# A nanobody against a SnoaL-like domain protein

Our target was a SnoaL-like domain protein from Microbulbifer, and our binder was a nanobody of 112 residues.

The target sequence: MNKLCTFTLFLILGISVSAGAKTTSSINLESLVKAVNEAQNKAILATASINDLDKLFDMYTDNFVYVHEVYGGTYTRKELYGNAAKYITTKHYKLTEGRYKVLRILPGFGAAAVERLEVASGNIHLSVFEFEGNKVSKIIEYWE

The starting nanobody: EVQLVESGGGLVQAGGSLRLSCVASGIDELSIHMAWYRQPPGNERDWVATIFGDRTFYADSVKGRFTVSRDNAKNTLYLQMNSLEPEDTATYYCWDPFLVIWGQGTLVTVSS

The predicted pose of the binder on its target:
């Protein structure tokens, strides 16, 4: 009851806000997810460079965290970058094509549920991307 | 070509211990993120344990009994399994989520 009344009050205040702005923001989240997916794929190829990694991490906030609910744990931006940079410089990665193909994006306010095909396994993976502005602040993985 | 090869499985009595090994070849060192999974007979593959750098994570069913570790000099991931129970009977696989490769598995049978 109280939350519904509060939501109605916010809708009244939002009447002066352009519907196009909310539509543009929703389209931007889908475009952001697709761009992040492409940058992630590129950063783990056998041909990946530090420049590719830097472009990917420029899409993340300074406080970015990665959460894998099934494997467990929360991984900081610094940990992920350091590991990925080491693997690029030591030529650790062996993939020749992108790991993930985006199948479906369900955008919400400041977040999106993302369904991806892991190409090599044929498995469908669910991720949730959270945003702060035009940057990703968190990715939560829900697959095994 | 990168390969993961598990070994150390076998038949053991309940309460016993085994140490599994997963040797990686075709890469200079193990990925910082490695995992163990198991597939009980007639069931789906279940997550067992994960290692990321110095951090380790365990499924509730094995917590306190199993320990994942690594030896980078030998390119080997280990799973120390103590206080084994018949429900631990499964084929055990190592997994590299960054290279998207599985090992072939090693069978563990725990008899009562």
């Amino acid at each position: 009851m109280n939350k519904l009344c509060t939501f109605t009050l916010f809708l009244i205040l939002g009447i002066s806000v352009s519907a196009g702005a909310k539509t543009t923001s929703s389209i931007n989240l889908e475009s952001l997810v697709k761009a992040v997916n492409e940058a992630q794929n590129k950063a783990i190829l056998a041909t990946a460079s530090i420049n590719d990694l830097d472009k990917l991490f420029d899409m993340y906030t300074d406080n970015f965290v990665y959460v894998h609910e099934v494997y467990g744990g929360t991984y900081t931006r610094k940990e992920l970058y350091g590991n990925a940079a080491k693997y690029i410089t030591t030529k650790h990665y062996k993939l020749t094509e992108g790991r993930y193909k985006v199948l479906r994006i369900l955008p919400g306010f400041g977040a999106a549920a993302v369904e991806r095909l892991e190409v090599a396994s044929g498995n469908i993976h669910l991720s949730v991307f959270e945003f702060e502005g035009n940057k990703v602040s968190k990715i939560i993985e829900y697959w095994e | 070509e990168v390969q993961l090869v598990e070994s150390g499985g076998g038949l053991v009595q309940a309460g016993g211990s085994l140490r599994l090994s997963c040797v990686a070849s075709g890469i200079d060192e193990l990925s910082i993120h490695m995992a163990w999974y198991r597939q009980p007979p007639g069931n789906e593959r279940d997550w067992v344990a994960t290692i990321f750098g110095d951090r380790t994570f365990y499924a509730d069913s094995v917590k306190g009994r199993f320990t994942v570790s690594r030896d980078n000099a030998k390119n080997t991931l280990y799973l120390q399994m103590n206080s084994l129970e018949p429900e631990d009977t499964a084929t055990y696989y190592c997994w590299d989520p960054f290279l998207v490769i599985w090992g072939q598995g090693t069978l563990v049978t725990v008899s009562s």

The site combined a tyrosine-rich stretch of the target, from Tyr71 to Tyr75, with a helix carrying Lys86 and Tyr87 and a loop around His92. The nanobody's CDR2 faced the first region, while CDR1 and CDR3 met the helix and loop. Numbering is sequential along each chain and follows no antibody scheme. All the structures and effects I describe were computed, not measured.

## CDR1 and CDR3 at the helix

The first design combined E29G and S31T, and its predicted recognition of the target was poorer. Binder Glu29 had formed a salt bridge with target Lys86, and binder Ser31 a hydrogen bond with target His92. The variant could not be placed reliably, and the two substitutions could not be judged separately. The starting nanobody remained our reference, meaning the best design so far.

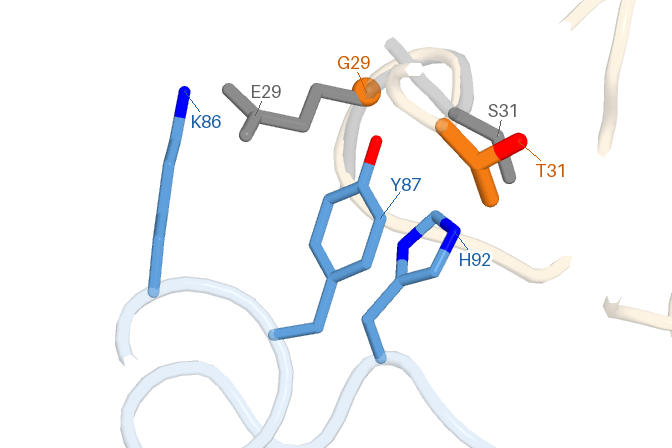
E29G and S31T are laid onto the earlier pose, with old side chains in gray, new ones in orange, and target Lys86, Tyr87 and His92 in blue. Only one of the repeated predictions is pictured each time, with dashes for its possible hydrogen bonds; the description keeps to bonds found in a majority of the models.

The binder bearing F98D, in CDR3, was predicted to stick to the target far better than the reference. Phenylalanine had simply rested against target Tyr87. Aspartate kept that contact and added a hydrogen bond, a plausible source of the gain, since a carboxylate is a good partner for a tyrosine hydroxyl. In the framework, binder Tyr37 now met target Glu144, although binder Asp46 also came near that like charge. This design became the reference.

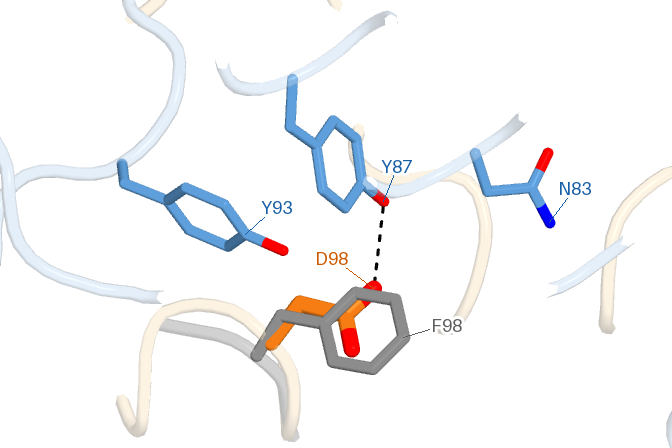
F98D is shown with target Asn83, Tyr87 and Tyr93.

With S31N, in CDR1, the binder was expected to engage the target far less tightly. The hydrogen bond to target His92 disappeared, the pose shifted, and binder Ile32 lost its hold on target Asn83 and Tyr87. New contacts elsewhere did not compensate. Asparagine can form hydrogen bonds too, but its larger amide probably did not fit where the hydroxyl had. Serine stayed.

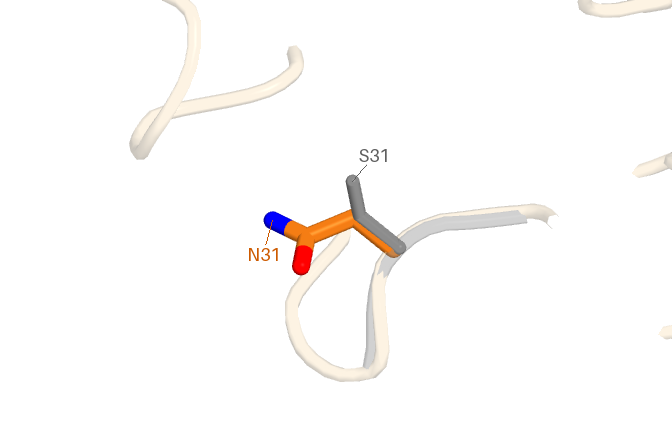
S31N is shown with the old binder laid onto the new pose.

## CDR2 at target Tyr71

In the T50I variant, predicted recognition was better. Both threonine and isoleucine lay against target Tyr71, and binder Phe57 now joined in. A larger, wholly nonpolar side chain presumably suited the aromatic ring better. T50I was carried forward alongside F98D.

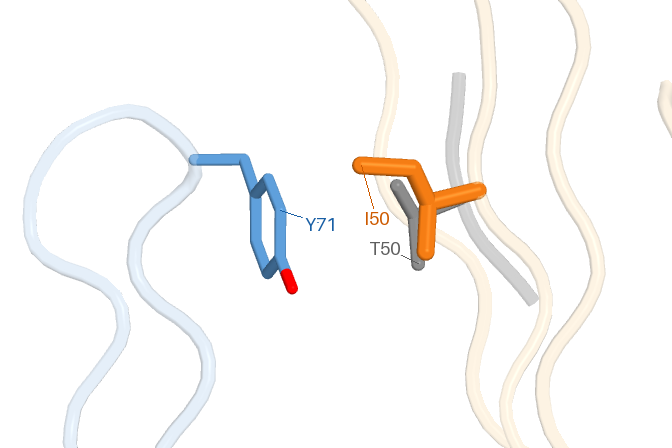
T50I is shown with target Tyr71.

## Along CDR1

The binder bearing E29P stuck to the target worse than the reference in the model. The salt bridge to target Lys86 gave way to a glancing contact with target His92. Proline both removes the charge and constrains the backbone, and either could have mattered. The substitution was dropped.

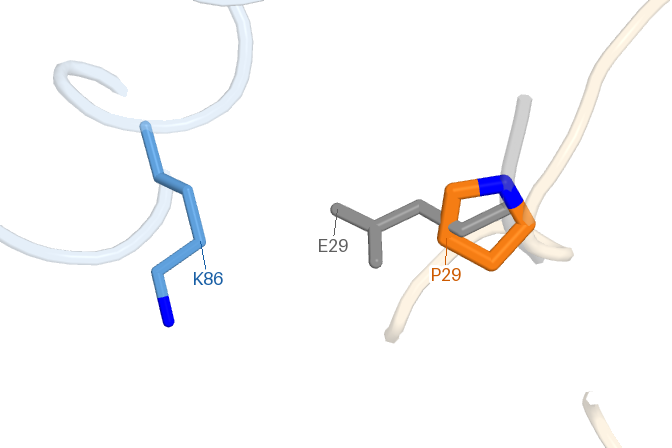
E29P is shown with target Lys86.

The I32P design was predicted to engage the target far less tightly. Binder Ile32 had nestled against target Asn83 and Tyr87, with a backbone hydrogen bond to the latter. With proline, no dependable pose emerged. Its ring may have distorted the backbone geometry behind those contacts, and the reference stood.

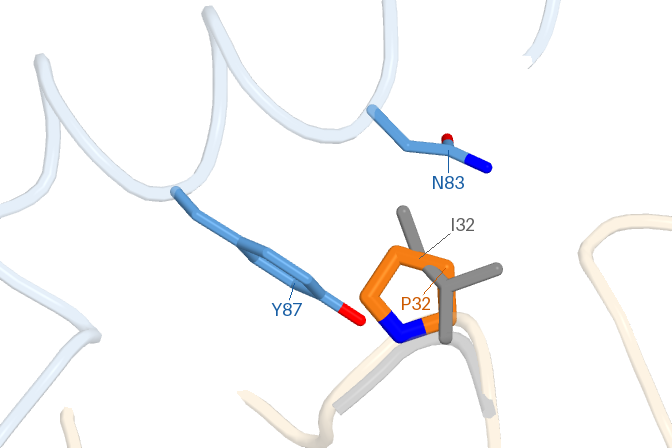
I32P is shown with target Asn83 and Tyr87.

In the G26E variant, computed recognition was essentially intact. Glutamate, like glycine, only grazed target Lys94, and binder Ile27 lost its contact with target His92. Putting an acid near a lysine had not been enough to make a salt bridge, and glycine was retained.

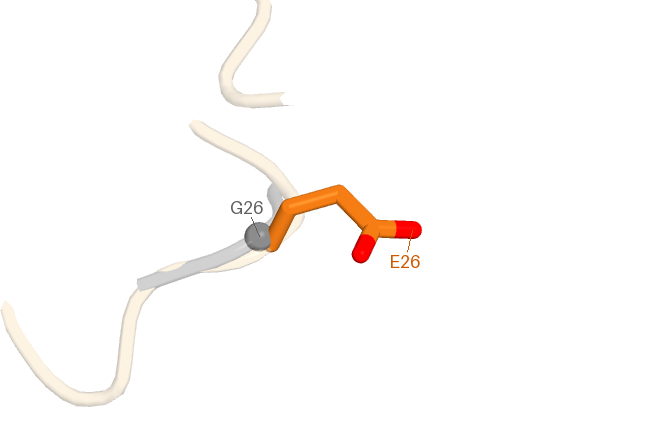
G26E is shown with no target residue near enough to draw.

The binder bearing L30K and I32V was expected to stick far worse than the reference. Its Leu30 had only brushed target His92, whereas Ile32 had sat against the target helix. The new charge or the shorter side chain could have been responsible, but the variant gave no trustworthy pose and neither was tested alone. Neither was kept.

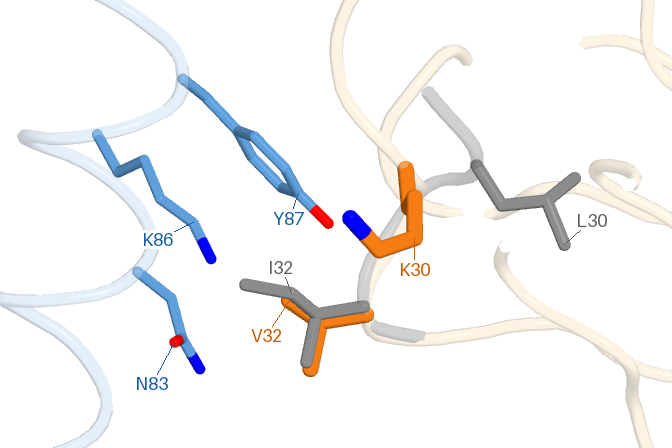
L30K and I32V are shown with target Asn83, Lys86 and Tyr87.

With E29D, the modelled binder engaged the target about as tightly as the reference did. Notice that the shorter acid lost the salt bridge to target Lys86 and merely skimmed target His92, just as proline had. This suggested that the negative charge might matter more than the particular bridge. The reference kept glutamate.

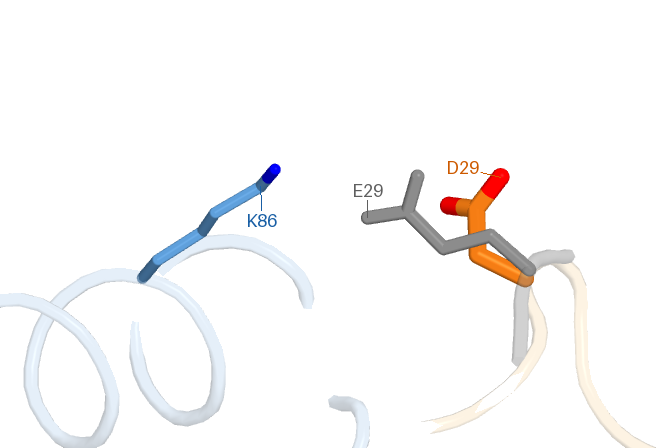
E29D is shown with target Lys86.

## CDR2 at target Tyr75

In the F52L variant, predicted recognition was poorer. Leucine still touched target Tyr75, and binder His33 gained a contact there, but binder Arg55 and Phe57 lost theirs with target Tyr75 and Tyr71, respectively. The broad phenylalanine ring may have helped organize its neighbours, and it stayed.

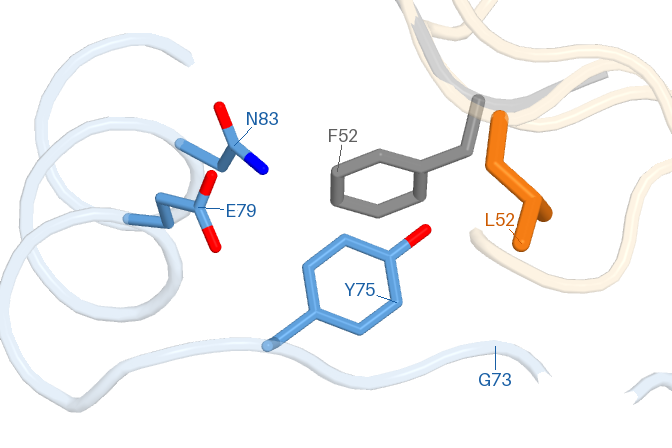
F52L is shown with target Gly73, Tyr75, Glu79 and Asn83.

The binder bearing F52W was computed to stick about as well as the reference. Tryptophan kept the contact with target Tyr75 and reached target Glu79, while binder Ile32 lost its packing against target Tyr87. Position 52 thus seemed to prefer an aromatic ring, with no net benefit from a larger one. The reference was unchanged.

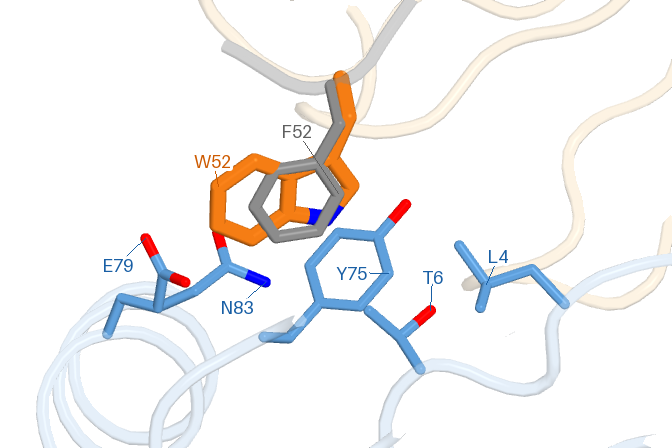
F52W is shown with target residues including Tyr75, Glu79 and Asn83.

## The helix and the adjoining loop

The E29I design was predicted to engage the target less tightly. Isoleucine traded the salt bridge for packing against target Lys86 and Tyr87, and binder Trp47 lost touch with target Val70. Nonpolar contact apparently could not replace the acid, consistent with the other designs at position 29. Glutamate stayed again.

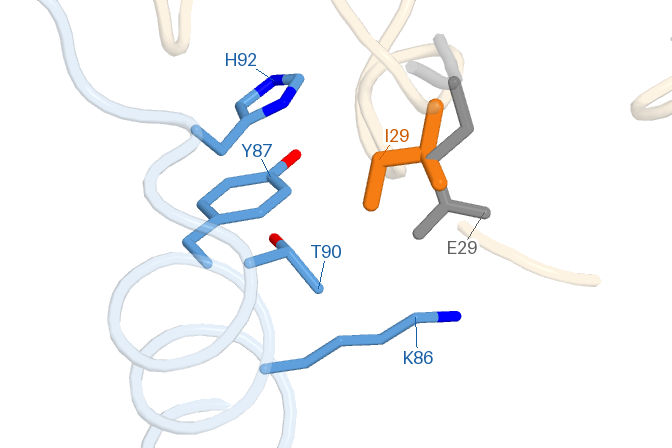
E29I is shown with target Lys86, Tyr87, Thr90 and His92.

In the D98R variant, modelled recognition was far poorer. Binder Asp98 had hydrogen-bonded to target Tyr87, and with arginine the complex could not be modelled convincingly. A long, positive side chain was probably ill suited to a spot near target Lys94 that had favored a short acid. Aspartate was retained.

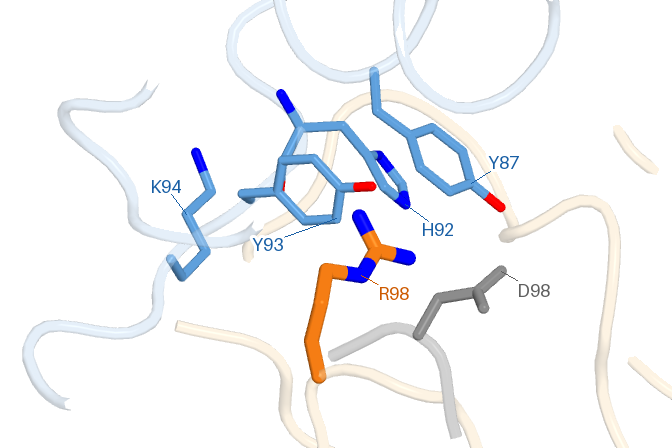
D98R is laid onto the earlier pose beside target Tyr87, His92, Tyr93 and Lys94.

The binder bearing I32Q in CDR1 and V100L in CDR3 was predicted to stick better than the reference. Gln32 preserved the contacts with target Asn83 and Tyr87, including the backbone hydrogen bond, and Leu100 lay against target Leu95 and Arg99 as valine had. Binder Phe52 also reached target Asn83. The longer side chains may have fitted more snugly, but these similar contacts did not reveal which substitution helped. Both were carried forward.

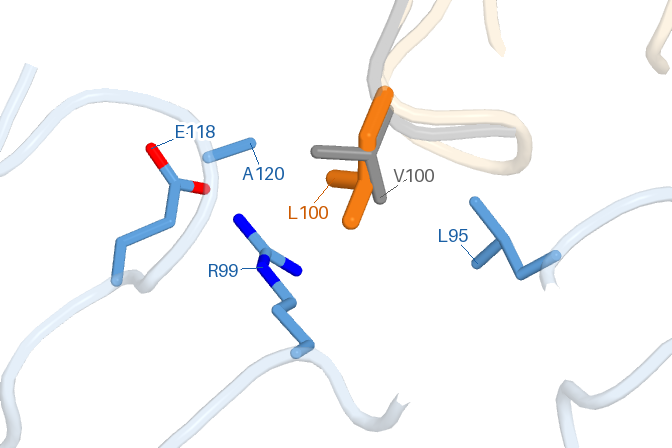
V100L is shown with target Leu95, Arg99, Glu118 and Ala120.

## CDR2 across the target strand

With F57W, the binder was expected to engage the target more tightly than the reference did. Phenylalanine had covered target Tyr71 and Gly73, and tryptophan extended that coverage to Tyr75. Binder His33 also gained packing and a hydrogen bond with that tyrosine. The glycine, having no side chain, plausibly left room for a broad ring between the two tyrosines. This substitution was kept.

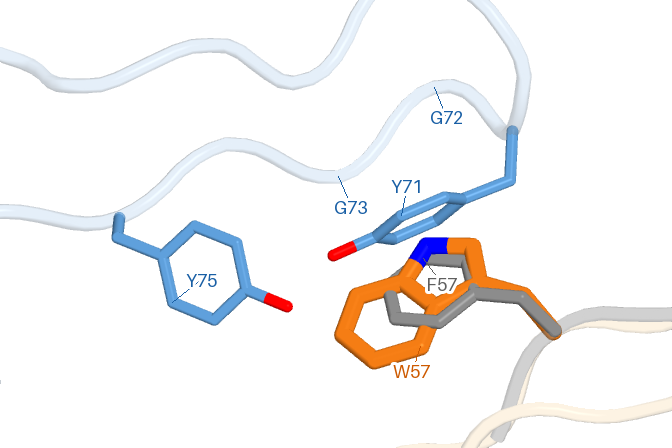
F57W is shown with target Tyr71, Gly72, Gly73 and Tyr75.

## The whole interface

The best design overall carried I32Q, T50I, F57W, F98D and V100L. Its predicted binding was far better than that of the starting nanobody, and its interface was modelled with confidence.

Its sequence: EVQLVESGGGLVQAGGSLRLSCVASGIDELSQHMAWYRQPPGNERDWVAIIFGDRTWYADSVKGRFTVSRDNAKNTLYLQMNSLEPEDTATYYCWDPDLLIWGQGTLVTVSS

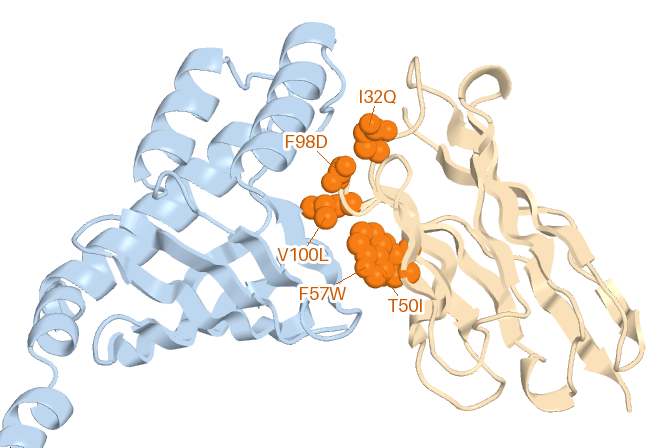
The final complex is shown with the target in pale blue, the binder in pale orange, and the substituted side chains as orange spheres.

So what did this target want? Over its Tyr71 to Tyr75 stretch, the predictions favored nonpolar and aromatic binder residues: isoleucine at 50, phenylalanine or tryptophan at 52, and tryptophan at 57. Against its helix and loop, they favored a more polar binder surface, with an acid at 29, serine at 31 facing target His92, and especially aspartate at 98 facing target Tyr87. Glutamine at 32 and leucine at 100 were favored as a pair.

The predictions argued against removing the binder's charge at 29, and against asparagine at 31, proline at 32, leucine at 52, arginine at 98, or lysine at 30 combined with valine at 32.